Client: The target is a Tsi6 domain-containing protein: MSQEALKLAVCERALLLLQAQPNAFIVPIYTSVEAQLHWLIDYFSGKETDMKRLHTLTFGHYAVRELSPRYGELYAGLNAAFYVAEKTREGVKVDVSLLEDFLATRV

The starting minibinder is: NNKFAINAYKAYFFSIIKKMKERKGGSERFKELAREFKRKLKELKRADEGDEEELEEELNELLEELEEEVEAA

Predicted starting complex, target first:
Amino acid sequence: MSQEALKLAVCERALLLLQAQPNAFIVPIYTSVEAQLHWLIDYFSGKETDMKRLHTLTFGHYAVRELSPRYGELYAGLNAAFYVAEKTREGVKVDVSLLEDFLATRV
Amino acid sequence: NNKFAINAYKAYFFSIIKKMKERKGGSERFKELAREFKRKLKELKRADEGDEEELEEELNELLEELEEEVEAA
Repeated sequence: MSQEALKLAVCERALLLLQAQPNAFIVPIYTSVEAQLHWLIDYFSGKETDMKRLHTLTFGHYAVRELSPRYGELYAGLNAAFYVAEKTREGVKVDVSLLEDFLATRV
Repeated sequence: NNKFAINAYKAYFFSIIKKMKERKGGSERFKELAREFKRKLKELKRADEGDEEELEEELNELLEELEEEVEAA
């Protein structure tokens, strides 16, 4: 799987994990995180071409500050998507085996 | 598997360092907190799964203190 296909798949998985949360997870950051993940999906799918937003993403910071380890799959998914975004912003290739291992994990 | 979390903590920490540089600040307390954060992050890299939650809580406390120093600068 190509670098761009892996990046898209990771972001799509993170969005699915976010949207699967029970209604009891009403947190102030939900709308912001969802919007940032939608933007990333648009970016890696080619619908969005302006890379400026890569420099202002905050959802990984929110994940480590606001989510406890008990939300493990969502926490891991958001951190994986943020890793992809950070490496893309830096112009650095992602670790393919790391992403493939994440994607092989059942939701 | 904590590799993604390590990346997120590093990114957050460097964003705080950048903010402090932009404010031309950097008290001795800020420098000490930064050294402690880096030390604790190394502990997380080596941690067994049973220890990760406690280390992450400690890292979160350090991030809060670092941010307070930036806001005070």

Consultant: Every structure and binding outcome here is predicted rather than measured.

Client: In the first trial, is the binder's N7H variant predicted to bind better?

Consultant: No, it is predicted worse, so the starting design remains the incumbent. Asn7, in the binder's first helix, rests against target Tyr83. The variant has no reliable pose, leaving the cause unclear.

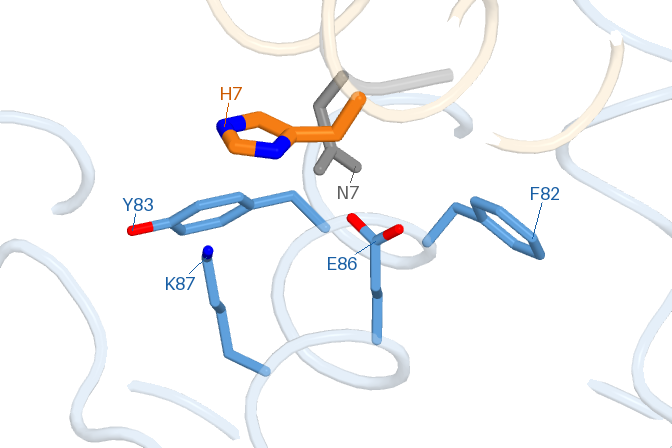
Binder mutation N7H near target Tyr83 and Glu86, with the old side chain gray, the new one orange and target residues blue. Only one of the repeated predictions is pictured each time, with dashes for its possible hydrogen bonds; the text follows the consensus of the predictions, so the two can differ.

Client: Where does F4Y with A11Q and E67K land relative to the incumbent?

Consultant: Far below it in predicted binding. Binder Phe4 nestles among target Asn79, Ala80, Tyr83, Leu98, Leu99 and Phe102, Ala11 touches target Phe82, and Glu67 pairs with target Arg65. No dependable pose emerges. Burying a hydroxyl, crowding Phe82 or facing arginine with lysine could each hurt.

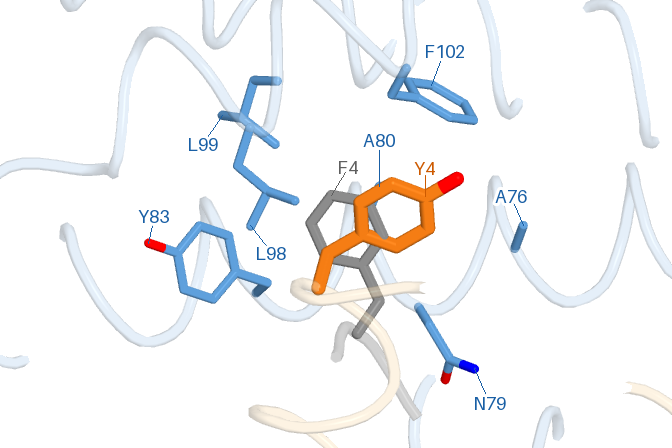
F4Y among target Asn79, Tyr83, Leu98, Leu99 and Phe102.

Client: Could K3R with E56N boost affinity?

Consultant: Yes, binding is predicted to improve, and both carry forward. Binder Arg3 keeps lysine's contact with target Leu98 and adds a salt bridge to Asp95. In the binder's third helix, Asn56 retains a hydrogen bond to target Tyr75 and picks up Pro69. The added charge pair may help, but neither mutation is isolated.

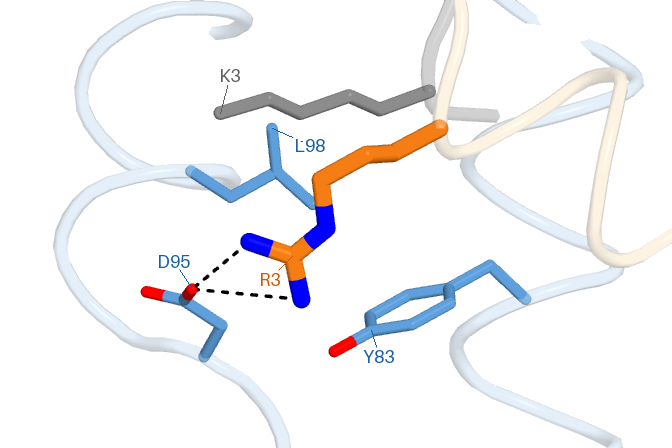
K3R beside target Tyr83, Asp95 and Leu98.

Client: True or false: E64D would favor binding.

Consultant: True, by prediction, and it joins the incumbent. Glu64, in the binder's third helix, only grazes target Arg65, whereas Asp64 forms a salt bridge with it. Binder Asn60 also gains a hydrogen bond to that arginine. The shorter side chain apparently positions the same charge better.

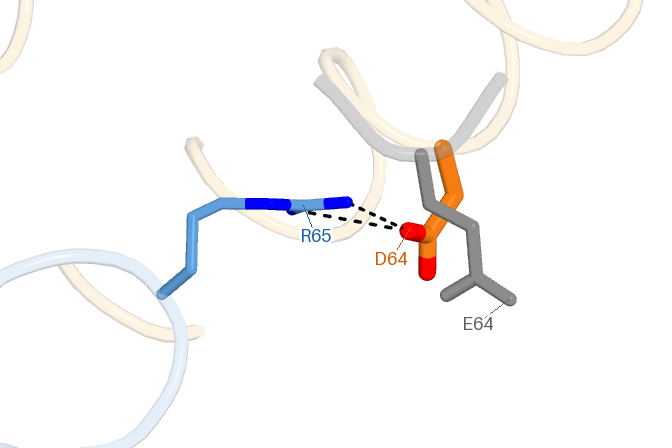
E64D beside target Arg65.

Client: Is the variant with Y12M, E53I and L63F predicted to be better?

Consultant: No, it is predicted comparable, so the incumbent stays. Binder Met12 keeps tyrosine's contacts with target His61 and Arg65 and adds Val64, while Phe63, like leucine, lies against target Arg65. Binder Ile53 still touches target Pro69 but loses the salt bridge to Arg70. Gains and losses may cancel.

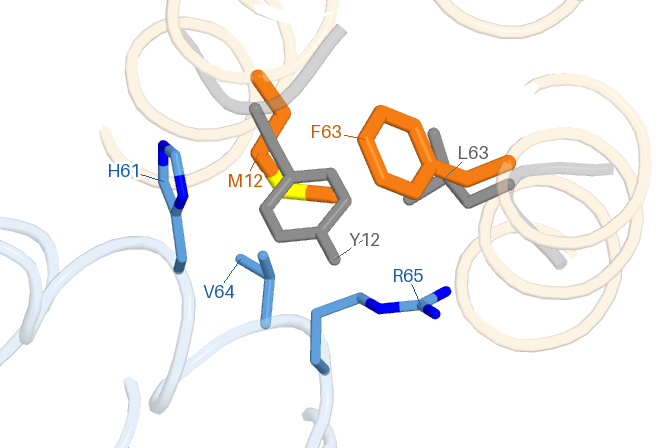
Y12M and L63F near target His61, Val64 and Arg65.

Client: Where does E52W with D64W land?

Consultant: Below the incumbent in the predictions. Binder Trp52 loses glutamate's contact with target Pro69. Trp64 leans on target Arg65 without aspartate's salt bridge, and binder Asn60 and Leu63 each lose a contact with that arginine. Bulk seems a poor substitute for charge here.

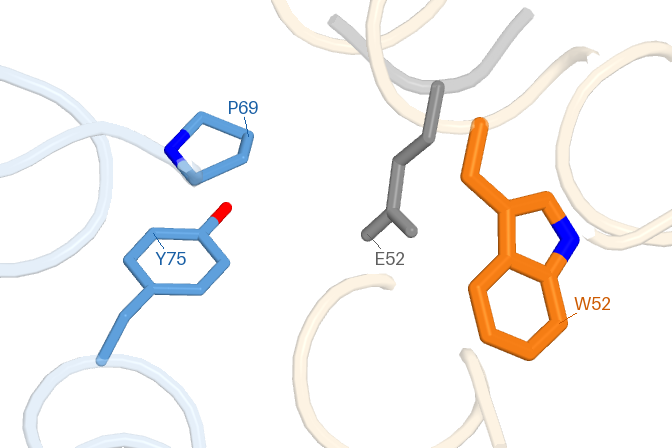
E52W near target Pro69 and Tyr75.

Client: Could N7Y with E52K strengthen binding?

Consultant: No, predicted binding falls sharply. Binder Tyr7 keeps target Tyr83 and adds Lys87, but Lys52 lets go of target Pro69, and binder Glu53 loses its bridge to target Arg70. A positive charge near that arginine may be unwelcome, though tyrosine could share the blame.

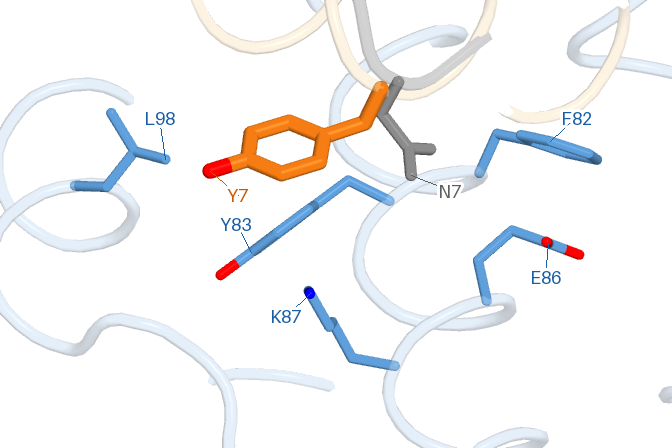
N7Y near target Tyr83 and Lys87.

Client: True or false: Y12Q would improve on the incumbent.

Consultant: False; it is expected to weaken binding. Binder Tyr12 lies against target His61 and Arg65, and glutamine hydrogen-bonds to both. However, the aromatic ring is gone, as is a backbone hydrogen bond between binder Asn60 and target Arg65. New hydrogen bonds need not repay such losses.

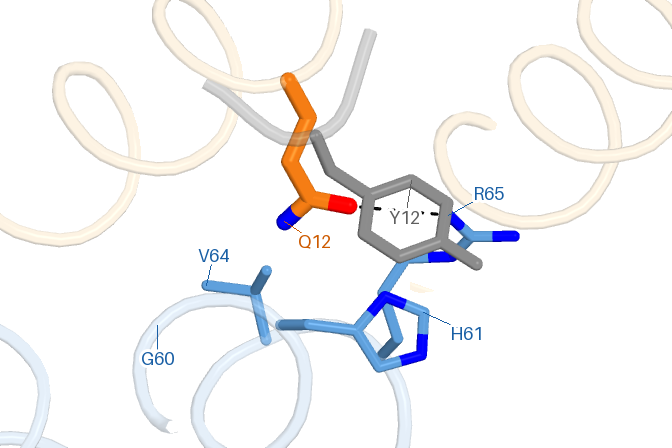
Y12Q beside target His61 and Arg65.

Client: Is the variant with N7H, A11V and E67D predicted to bind better?

Consultant: Yes, predicted better, and all three carry forward. Binder His7 reaches beyond target Tyr83 to Phe82 and Glu86. Val11 adds target His61 and Glu86 to alanine's Phe82 contact, and Asp67 preserves the bridge to target Arg65. Fuller packing is a plausible reason. Since N7H alone hurts the starting design, its effect may depend on context, or its companions may outweigh it.

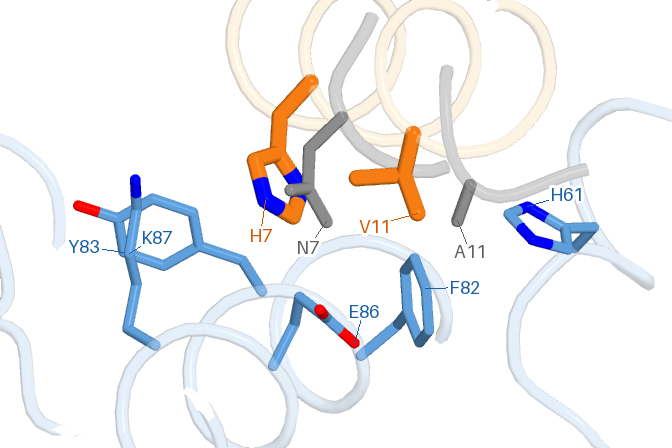
N7H and A11V near target His61, Phe82, Tyr83 and Glu86.

Client: Where does the combination of H7E, V11L and Y12Q land?

Consultant: Far below the incumbent, as modelled. With no trustworthy pose, I can only infer that binder Glu7 might repel target Glu86, which histidine touches, and that Leu11 might overfill valine's space beside target Phe82. The binder also gives up its Tyr12 ring.

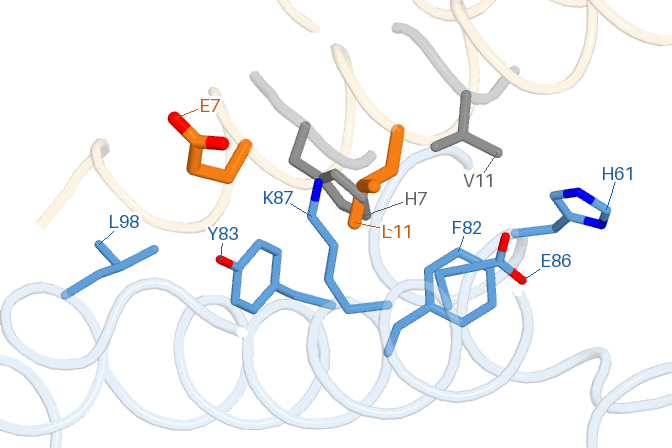
H7E and V11L near target Phe82, Tyr83 and Glu86.

Client: Could F4M, Y12F and E52D together raise affinity?

Consultant: No, predicted affinity drops steeply, and the variant cannot be placed reliably. Methionine may fill the largely hydrophobic target pocket less well than binder Phe4. The other mutations alter side chains touching target His61, Arg65 and Pro69, so the cause stays open.

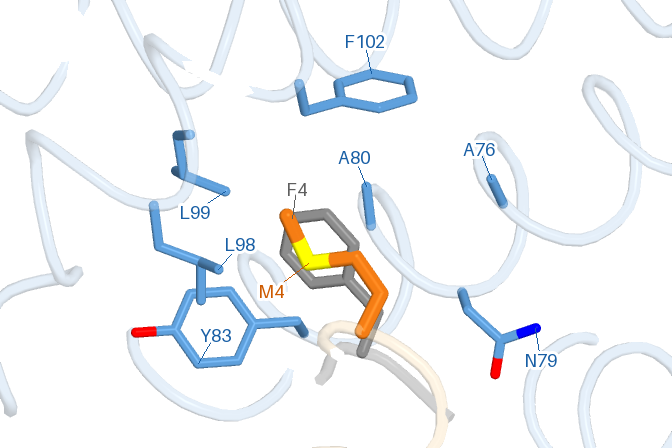
F4M among target Tyr83, Leu98, Leu99 and Phe102.

Client: True or false: S15D would favor binding.

Consultant: False; predicted binding stays about level, and the incumbent stands. Binder Ser15 has no lasting target contact, and aspartate merely brushes target His61, suggesting a peripheral position. Binder Glu53 loses its bridge to target Arg70 without evident cost.

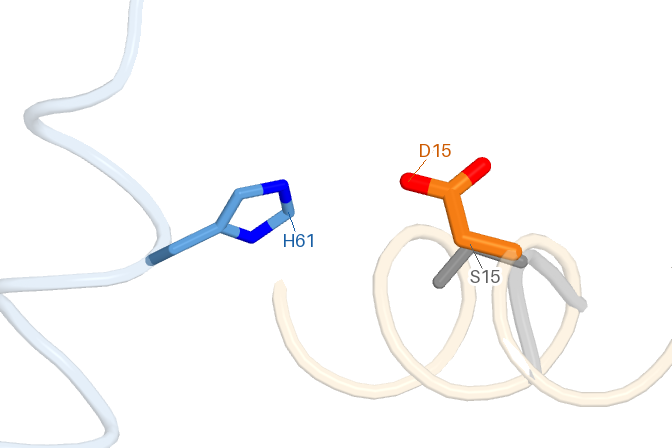
S15D near target His61.

Client: Is Y12Q alone predicted to be better on the present incumbent?

Consultant: No, predicted worse again. Binder Gln12 hydrogen-bonds to target His61 but loses tyrosine's contact with Arg65. Binder Asn60 also loses its hydrogen bonds to that arginine, and Ala8 parts from target Phe82, suggesting that the surrounding interface loosens.

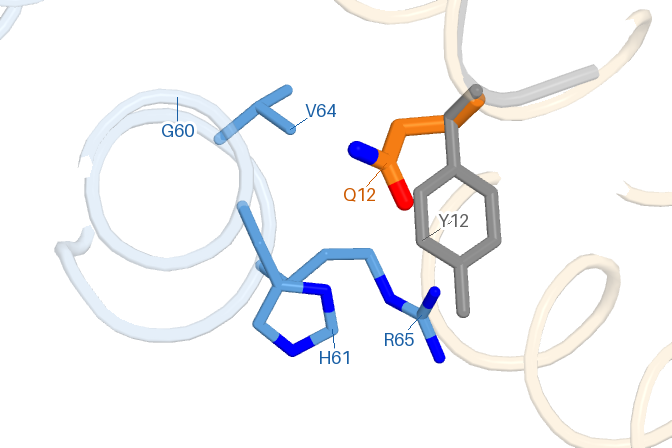
Y12Q near target Gly60, His61, Val64 and Arg65.

Client: Where does V11H land?

Consultant: Far below the incumbent in predicted binding. Binder His11 hydrogen-bonds to target His61 and still meets Phe82, but loses valine's contact with Glu86. Binder His7 also comes off target Phe82. The larger, polar ring probably disturbs a snug fit.

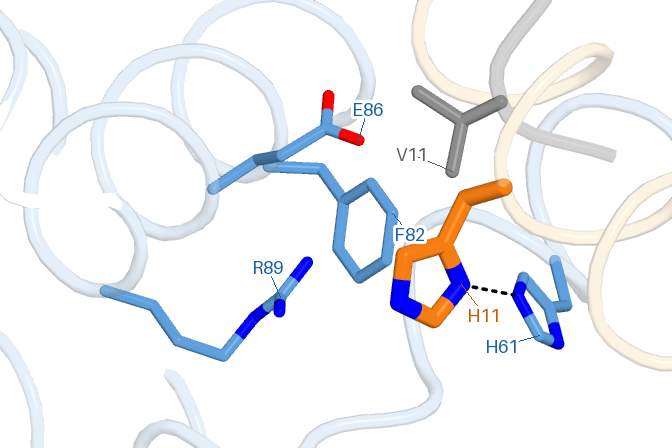
V11H beside target His61, Phe82 and Glu86.

Client: Could A8M with E52A and L63I boost binding?

Consultant: No, it is expected to reduce binding greatly, and no credible pose results. Binder Ala8 sits against target Val64 and Phe82, where methionine may be too long. Altering binder Glu52 at target Pro69, or Leu63 at target Arg65, could also contribute.

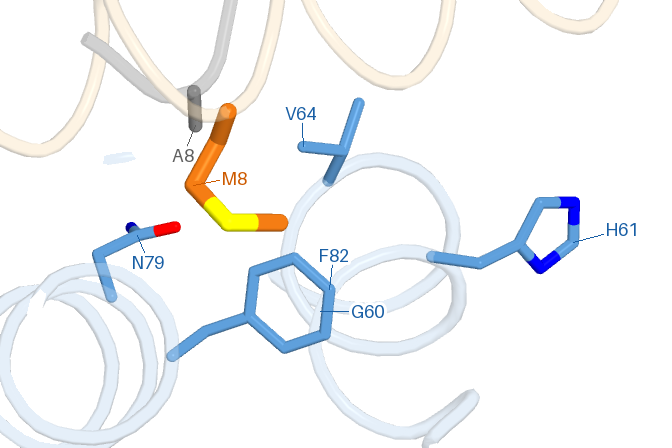
A8M near target Gly60, Val64, Asn79 and Phe82.

Client: True or false: A8N with Y12Q and N56S would favor binding.

Consultant: True in the predictions, making this the new incumbent. Binder Asn8 keeps alanine's contacts and adds hydrogen bonds to target Asn79 and the Gly60 backbone. Gln12 only skims the target, while Ser56 keeps target Pro69 but loses hydrogen bonds to Tyr75 and the Val64 backbone. The new bonds may outweigh those losses, although no trial isolates A8N.

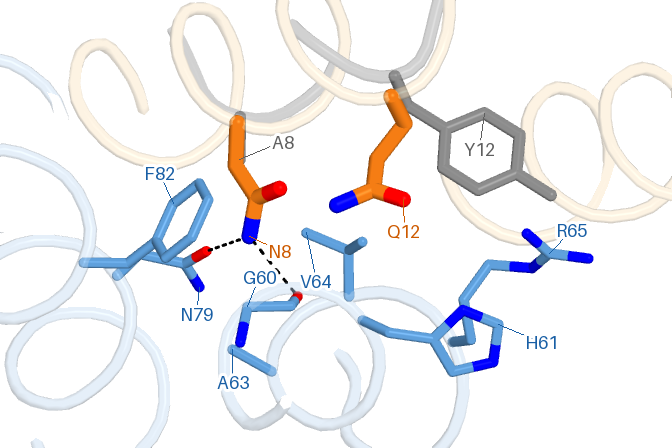
A8N and Y12Q near target Gly60, His61, Val64, Asn79 and Phe82.

Client: Is the variant with F4A, N8Q and Y9S predicted to be better?

Consultant: No, predicted far worse, with its placement uncertain. Alanine removes the binder's pocket-filling Phe4 ring, glutamine may overshoot Asn8's hydrogen-bond partners, and serine probably cannot replace Tyr9 against target Val64. Any of these could matter.

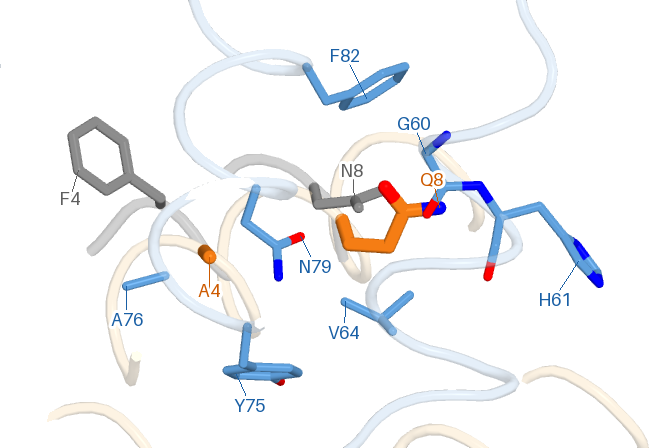
F4A and N8Q, with the variant laid onto the incumbent's pose, near target Gly60, Val64, Asn79 and Phe82.

Client: Which design is best overall?

Consultant: The one carrying K3R, N7H, A8N, A11V, Y12Q, E56S (by way of asparagine), E64D and E67D. It is predicted to bind far better than the start, with a confidently modelled interface.

Its sequence is: NNRFAIHNYKVQFFSIIKKMKERKGGSERFKELAREFKRKLKELKRADEGDEEELSEELNELLDELDEEVEAA

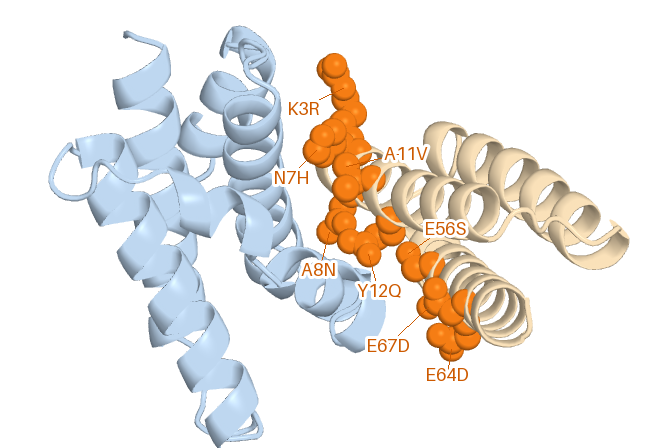
The final complex, with the target pale blue, the binder pale orange and side chains that differ from the start as orange spheres.

Client: What does this target want from a binder?

Consultant: On the binder's first helix, the predictions favor Phe4 in the pocket around target Tyr83, Leu98 and Phe102, and a compact Val11 against target Phe82 and Glu86. They also favor designs with Arg3 pairing with target Asp95, His7 against target Tyr83, and a short, polar Asn8 bonding to target Gly60 and Asn79. Most of this evidence comes from combined mutations.

On the third helix, they favor short acidic side chains facing target Arg65: Asp64, whose benefit appears on its own, alongside Asp67. Binder Asn60 bonds to the target's Val64 backbone, while Glu52, Glu53 and Ser56 cover the area around target Pro69 and Arg70.

The predictions disfavor histidine at binder position 11 and Y12Q by itself. Combinations that replace Phe4 or Glu52, put a long side chain at position 8 or reverse the charge at 67 also fare poorly. An added hydrogen bond is no guarantee of better predicted binding when neighboring contacts are lost.